The target is a bacterial HD domain-containing protein, possibly a single domain of it: MILEKEIQFILALDALKKVDRRNFNLEDSRRENTAEHSWQIVVFAQVLLPYAKNTDQIDLLRVIRMLSIHDVVEIEAGDTFIFDESGMTGKYERELQAAKNTFGILDEPLNSDFLNLWMEFEAEETPDAIFACAVDRIMPFLLNVYGSSKSWTEAGVKVAQVENVVGTAVKKASTELGEAFDILLKKAFEEGKLVD

The starting binder is a 78-residue miniprotein: HSSSSSSDSEDDFVERMFDFIRRRFRRRANGDDDADDEDDAEFRRAIREARAAGVNEDVIAFARKAYRDADDDLDDVL

A model of the two together, with the target as the first chain:
Amino acid sequence: MILEKEIQFILALDALKKVDRRNFNLEDSRRENTAEHSWQIVVFAQVLLPYAKNTDQIDLLRVIRMLSIHDVVEIEAGDTFIFDESGMTGKYERELQAAKNTFGILDEPLNSDFLNLWMEFEAEETPDAIFACAVDRIMPFLLNVYGSSKSWTEAGVKVAQVENVVGTAVKKASTELGEAFDILLKKAFEEGKLVD
Amino acid sequence: HSSSSSSDSEDDFVERMFDFIRRRFRRRANGDDDADDEDDAEFRRAIREARAAGVNEDVIAFARKAYRDADDDLDDVL
């Protein structure tokens, strides 16, 4: 059947609508799902582009493509991979196998194109990946700061952890975003959303 | 640009990469930190060989990240 692999691929992504993230939606008591996260950050990348370091080196279309598929691995990484009983299987190996399985539904060149975009995102070395990573990480931070922060309080998240994971990434990508992050992190701590 | 045997080289490199990561993970789990220098040198050689064979730089960058971050636990914050 014409388009059989393409239809199979896009239907497989429907599962992302049921993969919950740890953070909550802004005013809703339910957790954000992975599909809606992926949509929101695609929009936010466009909004934040003028504030990126090295804006001249950023291909916005490539960033949008990267963000749109970066969490496809979540379909399988926790559900379809069995831990090696010897404990030898790591996070990156499980996620790479998940990426290969899902993108591998498609024929070349798109199979390899998507896989390489995902690898670029995970490596966080190119200007596109550095910017994409910052957008991806700042989004759940903003939802916690302006929303319930329940995911932080449930886990006892420390200021240093947020600085290390989110702060480092956004400051690498944008001076302005880093400044906003510092202000908002301090505010969140003063409001009791994070511990020292 | 239809012809490419580089995907076979990339597949071989990826398998070697995860073999290195699994060995390092196992040695760290057993407290054998002295083997890290030998593993690091072997991994750097594998990187040089992959680059010379024309493996995609995105794949090489991914391998470096995965090797360096094998014990990293970032999921709890995001």

The site is largely helical, with a nonpolar patch of target Y92, L96, W118 and M119 bordered by glutamates. Binder F18, on helix 1, and V59, F62 and A66, on helix 3, lie against this patch. Binder R22 and R64 form salt bridges with target E93 and E125, respectively, and the binder's tail loop reaches a second patch around target V165.

All structures and changes in binding described here come from computation, not from measurement. Each variant is built from, and compared with, the best design so far, called the incumbent. Replacements always refer to the binder.

## Variant 1

With V59→M in helix 3 and L78→R at the end of the tail, predicted affinity rises. Methionine keeps valine's contact with target M119 and also reaches L96, so its length may help cover the nonpolar patch. Arginine gives up leucine's packing against target R137 and V165 and only grazes P140 and N144. The binder also shifts, and its N56 gains a hydrogen bond to target N116. Neither replacement can be credited alone, and both are carried forward.

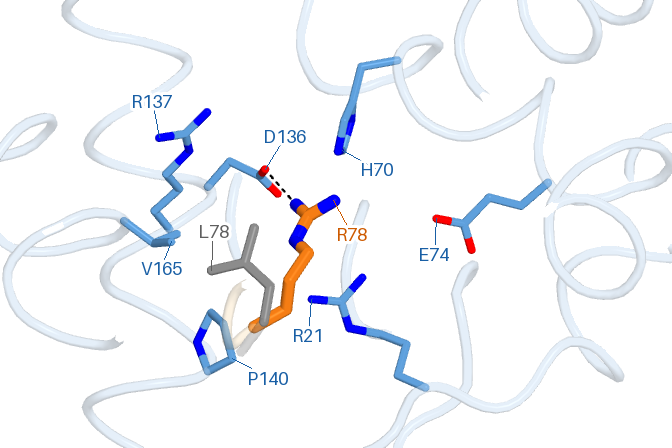
L78→R near target R137, P140 and V165, with the old side chain gray, the new one orange and target residues blue. Here and below, any dashes link polar atoms that lie close in one sampled model; only those that persist from model to model count as bonds in the text.

## Variant 2

R22→K in helix 1 and D58→L in helix 3 leave predicted affinity essentially unchanged. Lysine loses arginine's salt bridge to target E93, while leucine keeps aspartate's contacts with target N116 and M119 and adds E120. A loss and a gain may cancel, or both may matter little. The incumbent stays.

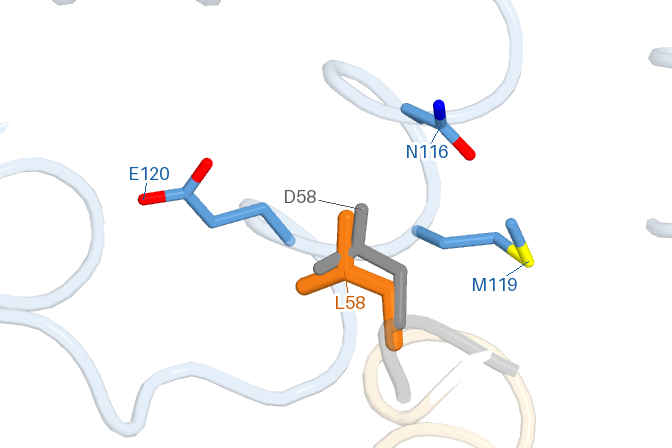
D58→L beside target N116, M119 and E120.

## Variant 3

When F18→L, D58→G and L74→I are combined, predicted affinity falls sharply, and the binder cannot be placed reliably on the target. In the incumbent, F18 rests against target Y92 and E93, D58 meets target N116 and M119, and L74, in the tail, has no lasting partner. Removing the aromatic ring may leave a gap, and flexible glycine may loosen helix 3.

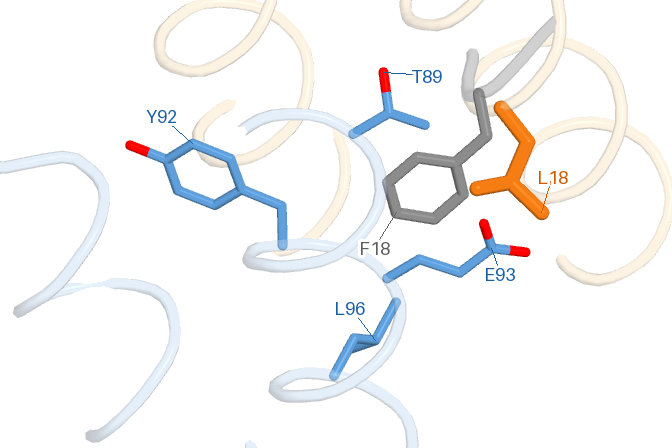
Overlay of F18→L with target T89, Y92, E93 and L96.

## Variant 4

F25→R in helix 1 joins L74→D and V77→L in the tail, and predicted affinity rises. Where phenylalanine only brushed the target, R25 forms a salt bridge with target E85. Position 74, previously unengaged, now lies against target G87, M88 and K91 and pairs its negative charge with that lysine. The larger L77 keeps valine's contacts with target Q161 and V162 and adds V157 and V165. Matched charges and fuller packing may both contribute, and all three replacements enter the incumbent.

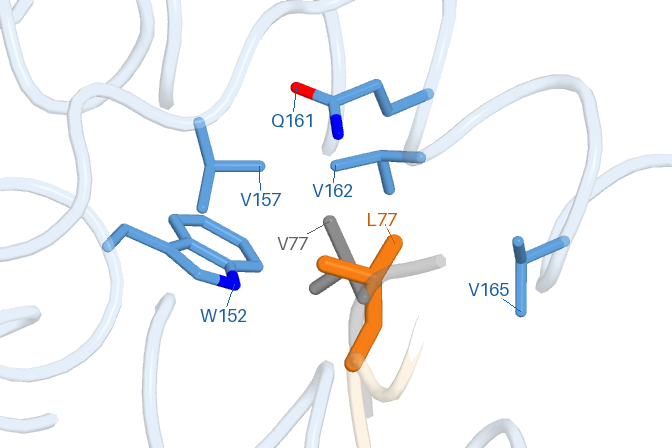
V77→L among target W152, V157, Q161, V162 and V165.

## Variant 5

M59→N, A66→G and D75→E bring a large fall in predicted affinity, with no dependable model of the complex. The incumbent's M59 and A66 touch target M119 and Y92, respectively, and its D75 hydrogen-bonds to target Q161. Polar asparagine probably suits the nonpolar patch poorly, while glycine removes a packing methyl group and tends to destabilize helices.

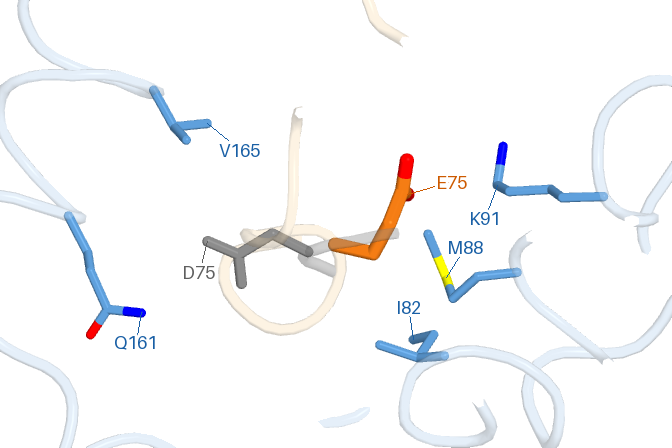
D75→E with target M88, K91, Q161 and V165.

## Variant 6

This variant carries F18→E and R64→L, and its predicted affinity falls steeply. No trustworthy bound arrangement emerges, so only the old contacts offer clues. Glutamate would put a negative charge where the ring lay against target T89, Y92 and the already negative E93. On helix 3, leucine cannot keep arginine's salt bridge to target E125.

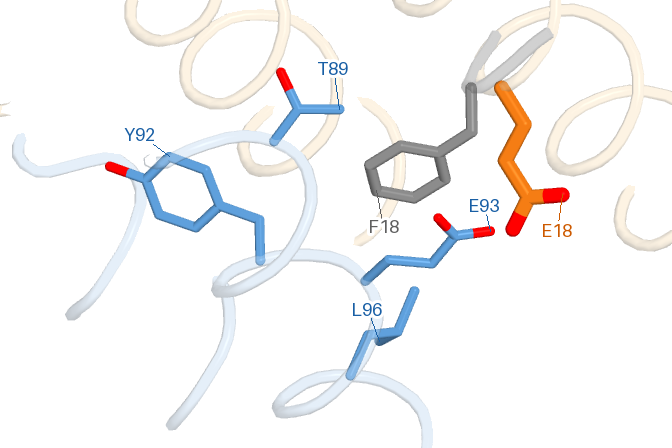
F18→E superimposed beside target T89, Y92, E93 and L96.

## Variant 7

After R22→H, M59→K and A61→M, predicted affinity falls far below the incumbent's, and the binder's placement becomes uncertain. Histidine, shorter and mostly neutral, is unlikely to reproduce arginine's salt bridge with target E93. Lysine brings a charge to the nonpolar contact with target M119. Binder A61 only skimmed target A123 and E125, leaving methionine's effect there unclear.

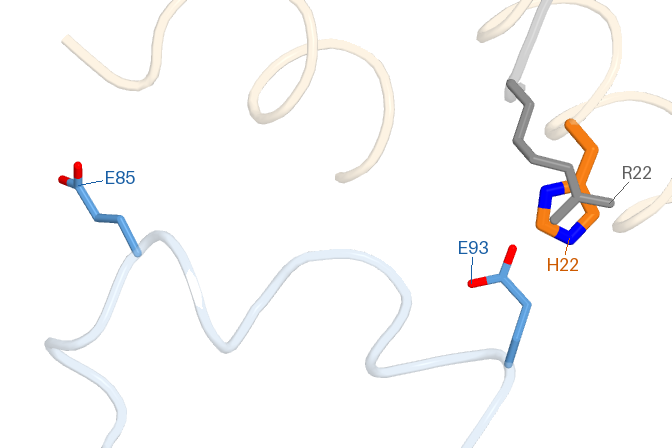
R22→H near target E85 and E93.

## Variant 8

R25→W, F62→Y and L77→K together make predicted affinity fall heavily, and no binding position is well supported. Binder F62 sits among target Y92, L96, W118, M119 and E122, where even one added hydroxyl may be hard to accommodate. The other replacements are also suspect: tryptophan cannot form the salt bridge to target E85, and lysine puts a charge where leucine met the target's valines.

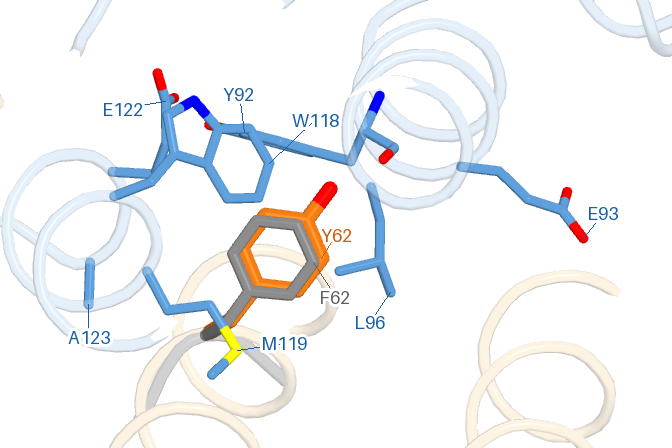
Overlay of F62→Y among target Y92, L96, W118, M119 and E122.

## Variant 9

With V14→E in helix 1 and R64→N in helix 3, predicted affinity falls. Glutamate retains valine's contact with target L96 and gains a salt bridge to target K100, but binder D11 loses its own bridge to that lysine. Meanwhile, the short, neutral asparagine gives up the bridge to target E125. The new charge pair merely substitutes for an old one, which may leave the loss at position 64 uncompensated.

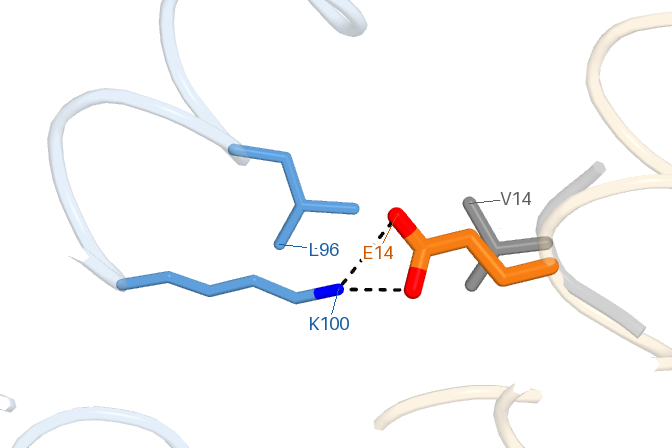
V14→E beside target L96 and K100.

## Variant 10

The replacements are F18→H, D75→E and L77→Q, and predicted affinity falls sharply. The modelled complex is too uncertain to supply new contacts. Histidine offers target Y92 a smaller, more polar ring, and glutamine offers target V157, V162 and V165 an amide in place of hydrocarbon, so packing may suffer at both patches. The longer glutamate could also disturb the hydrogen bond to target Q161.

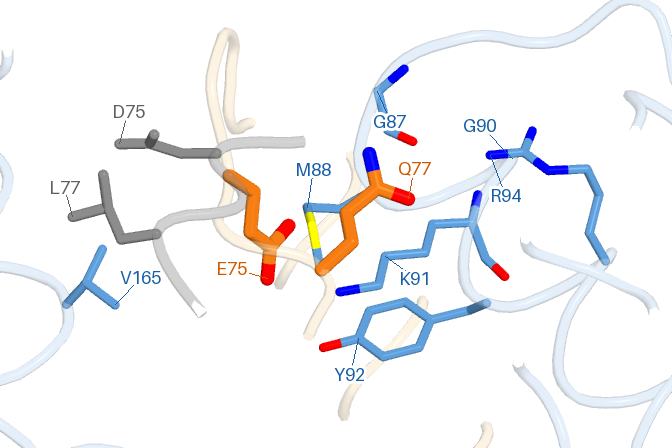
L77→Q and D75→E superimposed near target M88, K91, R94 and V165.

## Variant 11

D58→V and A63→L in helix 3 accompany D73→P in the tail, and predicted affinity rises. Aspartate 58 lay close to the like charge of target E120. Valine packs against that glutamate while keeping the contacts with target N116 and M119, which suggests relief of repulsion.

Position 63 has no consistent target contact before or after, and P73, like the aspartate it replaces, hardly meets target M88. Proline might stiffen the tail, but contacts do not reveal what either replacement contributes. All three are carried forward.

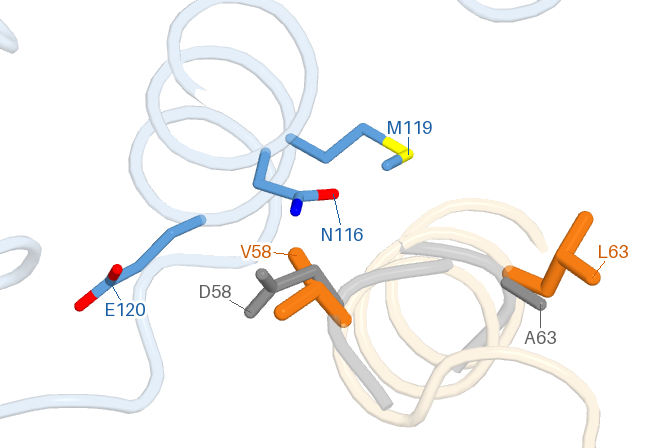
D58→V and A63→L, shown with target N116, M119 and E120.

## Variant 12

For A29→R, A66→K and D74→I, the result is a fall in predicted affinity. R29, on helix 1, only brushes target T89. K66 gains a salt bridge to target E122, but the binder shifts, and its F62 and K65 lose their packing and hydrogen bond, respectively, with target Y92. Lysine may be too bulky for alanine's place. I74 also trades aspartate's salt bridges with target K91 and R94 for a contact with V165.

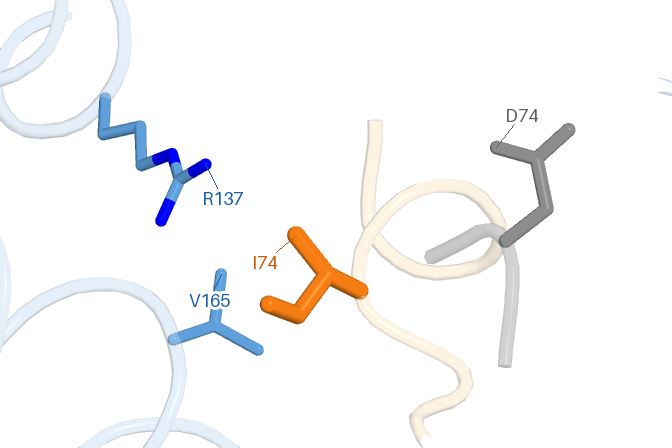
Overlay of D74→I near target R137 and V165.

## Variant 13

Combining F18→Y, R25→A and R78→L makes predicted affinity fall steeply. Tyrosine still packs against target Y92 and E93 and adds hydrogen bonding to their backbone. Leucine exchanges arginine's like-charge approach to target R137 for packing with V165 and V166. Against these apparent gains, alanine loses arginine's hydrogen bond to the backbone of target S86, and binder A70 and D72 lose backbone hydrogen bonds to target T89 and M88. Those losses may matter, though the contacts do not readily explain so large a fall.

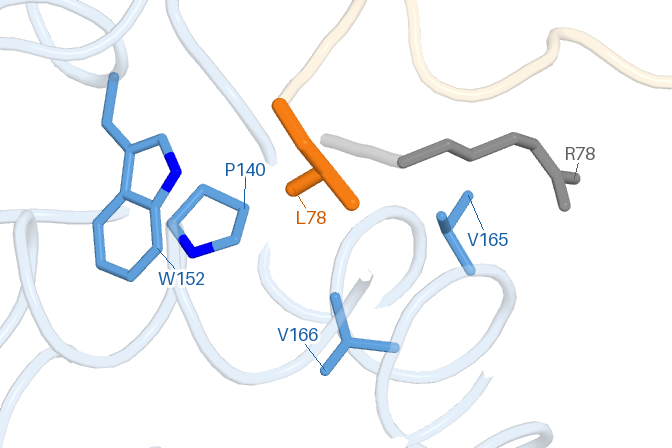
R78→L superimposed among target P140, W152, V165 and V166.

## Variant 14

A66→K appears here with D72→T and R78→Q, and predicted affinity falls. As in variant 12, K66 pairs with target E122 while the binder shifts and its F62 and K65 lose interactions with target Y92. The repetition points toward crowding at position 66 without isolating it. Threonine also loses aspartate's packing and backbone hydrogen bond with target M88, and glutamine leaves target R137 to graze the target's R22.

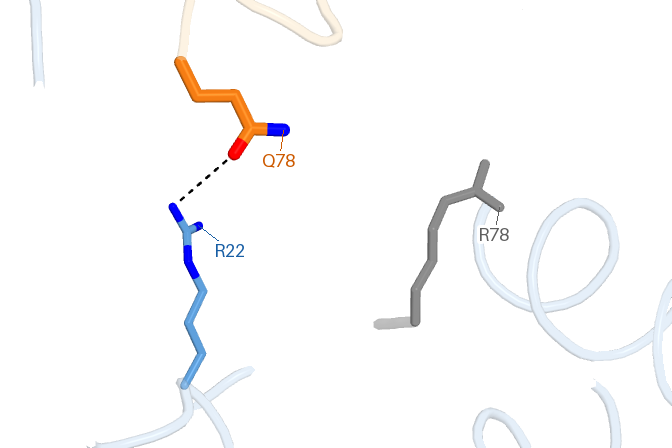
Overlay of R78→Q beside target R22.

## Variant 15

With F18→N, F62→Q and D69→M, the fall in predicted affinity is large, and the binder has no reliable placement. Both aromatic rings on the patch around target Y92 become polar amides, which probably removes much of the hydrophobic packing. At position 69, methionine is also a poor substitute for an aspartate that hydrogen-bonds to that tyrosine.

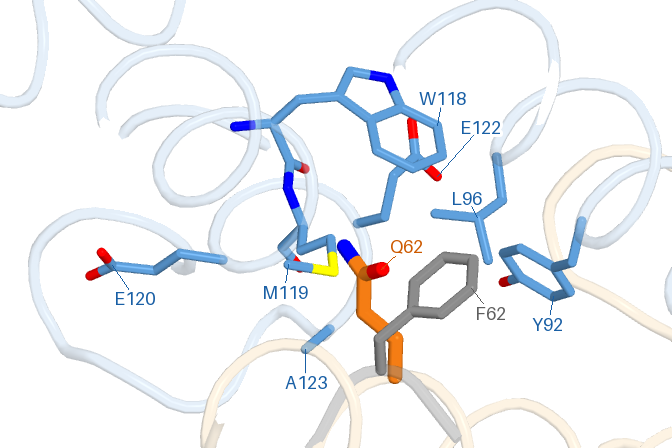
F62→Q superimposed among target Y92, L96, W118, M119 and E122.

## Variant 16

F18→N is paired with A66→L, and predicted affinity falls sharply. Asparagine hydrogen-bonds to target E93 but lacks the ring's contact with target Y92. Leucine touches that tyrosine as alanine did, yet the binder moves, its K65 losing a hydrogen bond and its D69 losing packing there. Too little nonpolar surface at 18 and too much bulk at 66 are both plausible causes.

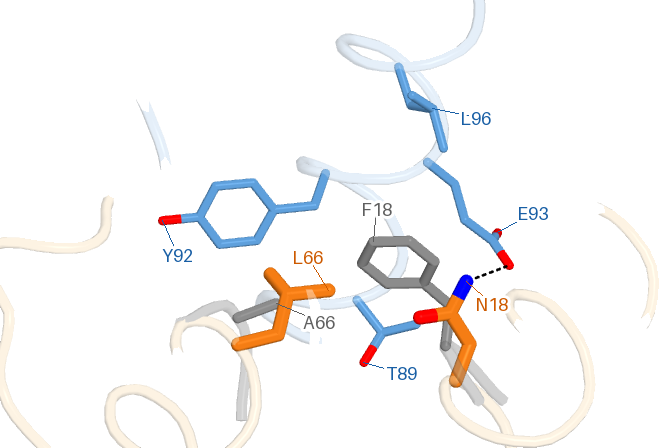
F18→N and A66→L with target T89, Y92, E93 and L96.

## Variant 17

V14→M, R22→Y and D74→W produce a fall in predicted affinity. Methionine, like valine, scarcely reaches target L96. Tyrosine gives up the salt bridge to target E93 for contacts with S86 and M88, including a hydrogen bond to the serine. As the binder shifts, tryptophan settles against target R137, V165 and V166, and aspartate's bridges to target K91 and R94 disappear. The added packing apparently does not repay the lost charge pairs.

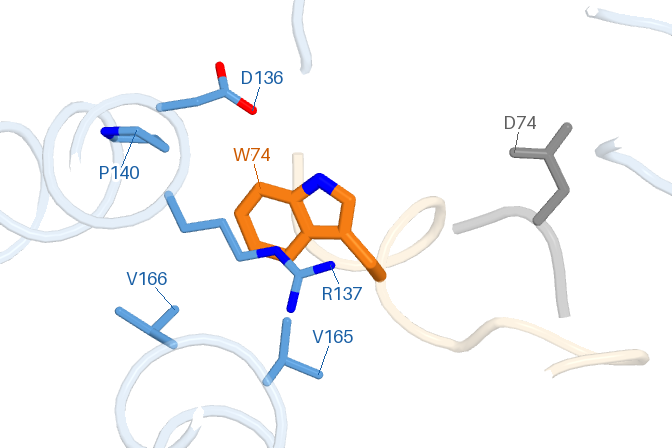
Overlay of D74→W near target R137, V165 and V166.

## What the predictions favor

The best design is variant 11, whose predicted affinity is far above the starting binder's and whose interface is modelled with confidence. It carries F25→R, D58→V, V59→M, A63→L, D73→P, L74→D, V77→L and L78→R.

Its sequence is: HSSSSSSDSEDDFVERMFDFIRRRRRRRANGDDDADDEDDAEFRRAIREARAAGVNEVMIAFLRKAYRDADDPDDDLR

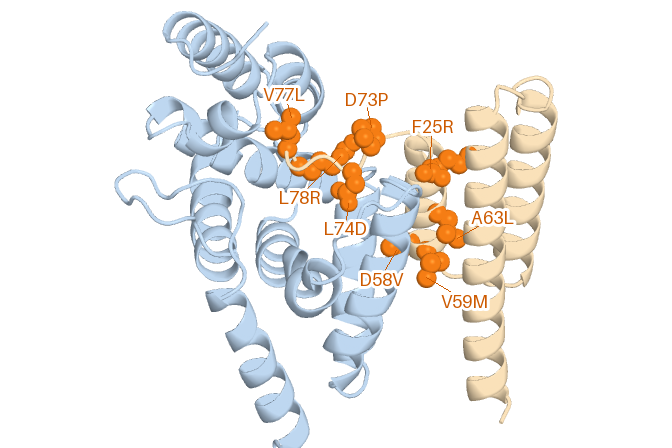
The final complex, with the target pale blue, the binder pale orange and side chains that differ from the start as orange spheres.

Because replacements come in groups, each positional preference is an inference. At the center, the predictions favor nonpolar cover for target Y92, L96 and M119: phenylalanines at binder positions 18 and 62, methionine at 59 and a small alanine at 66. Binder K65 and D69 complete this core by hydrogen-bonding to target Y92.

Around it, they favor side chains that suit the local charge. Binder R22 meets target E93, binder R64 and R68 meet target E125, binder D11 meets target K100, and the binder's neutral V58 sits beside target E120. Binder R25 hydrogen-bonds to the backbone of target S86. In the tail, D72 holds the backbone of target M88, D74 pairs with target K91 and R94, and nonpolar L77 covers target V157 and V165. The case for binder L63, P73 and R78 is less clear, especially as R78 ends up near the like charge of target R137.

The predictions disfavor added polarity at binder positions 18, 59, 62 and 77, glycine in helix 3, bulk at 66, and loss of the salt bridges at 64 and 74. They favor keeping this network intact over gaining a new contact at its expense.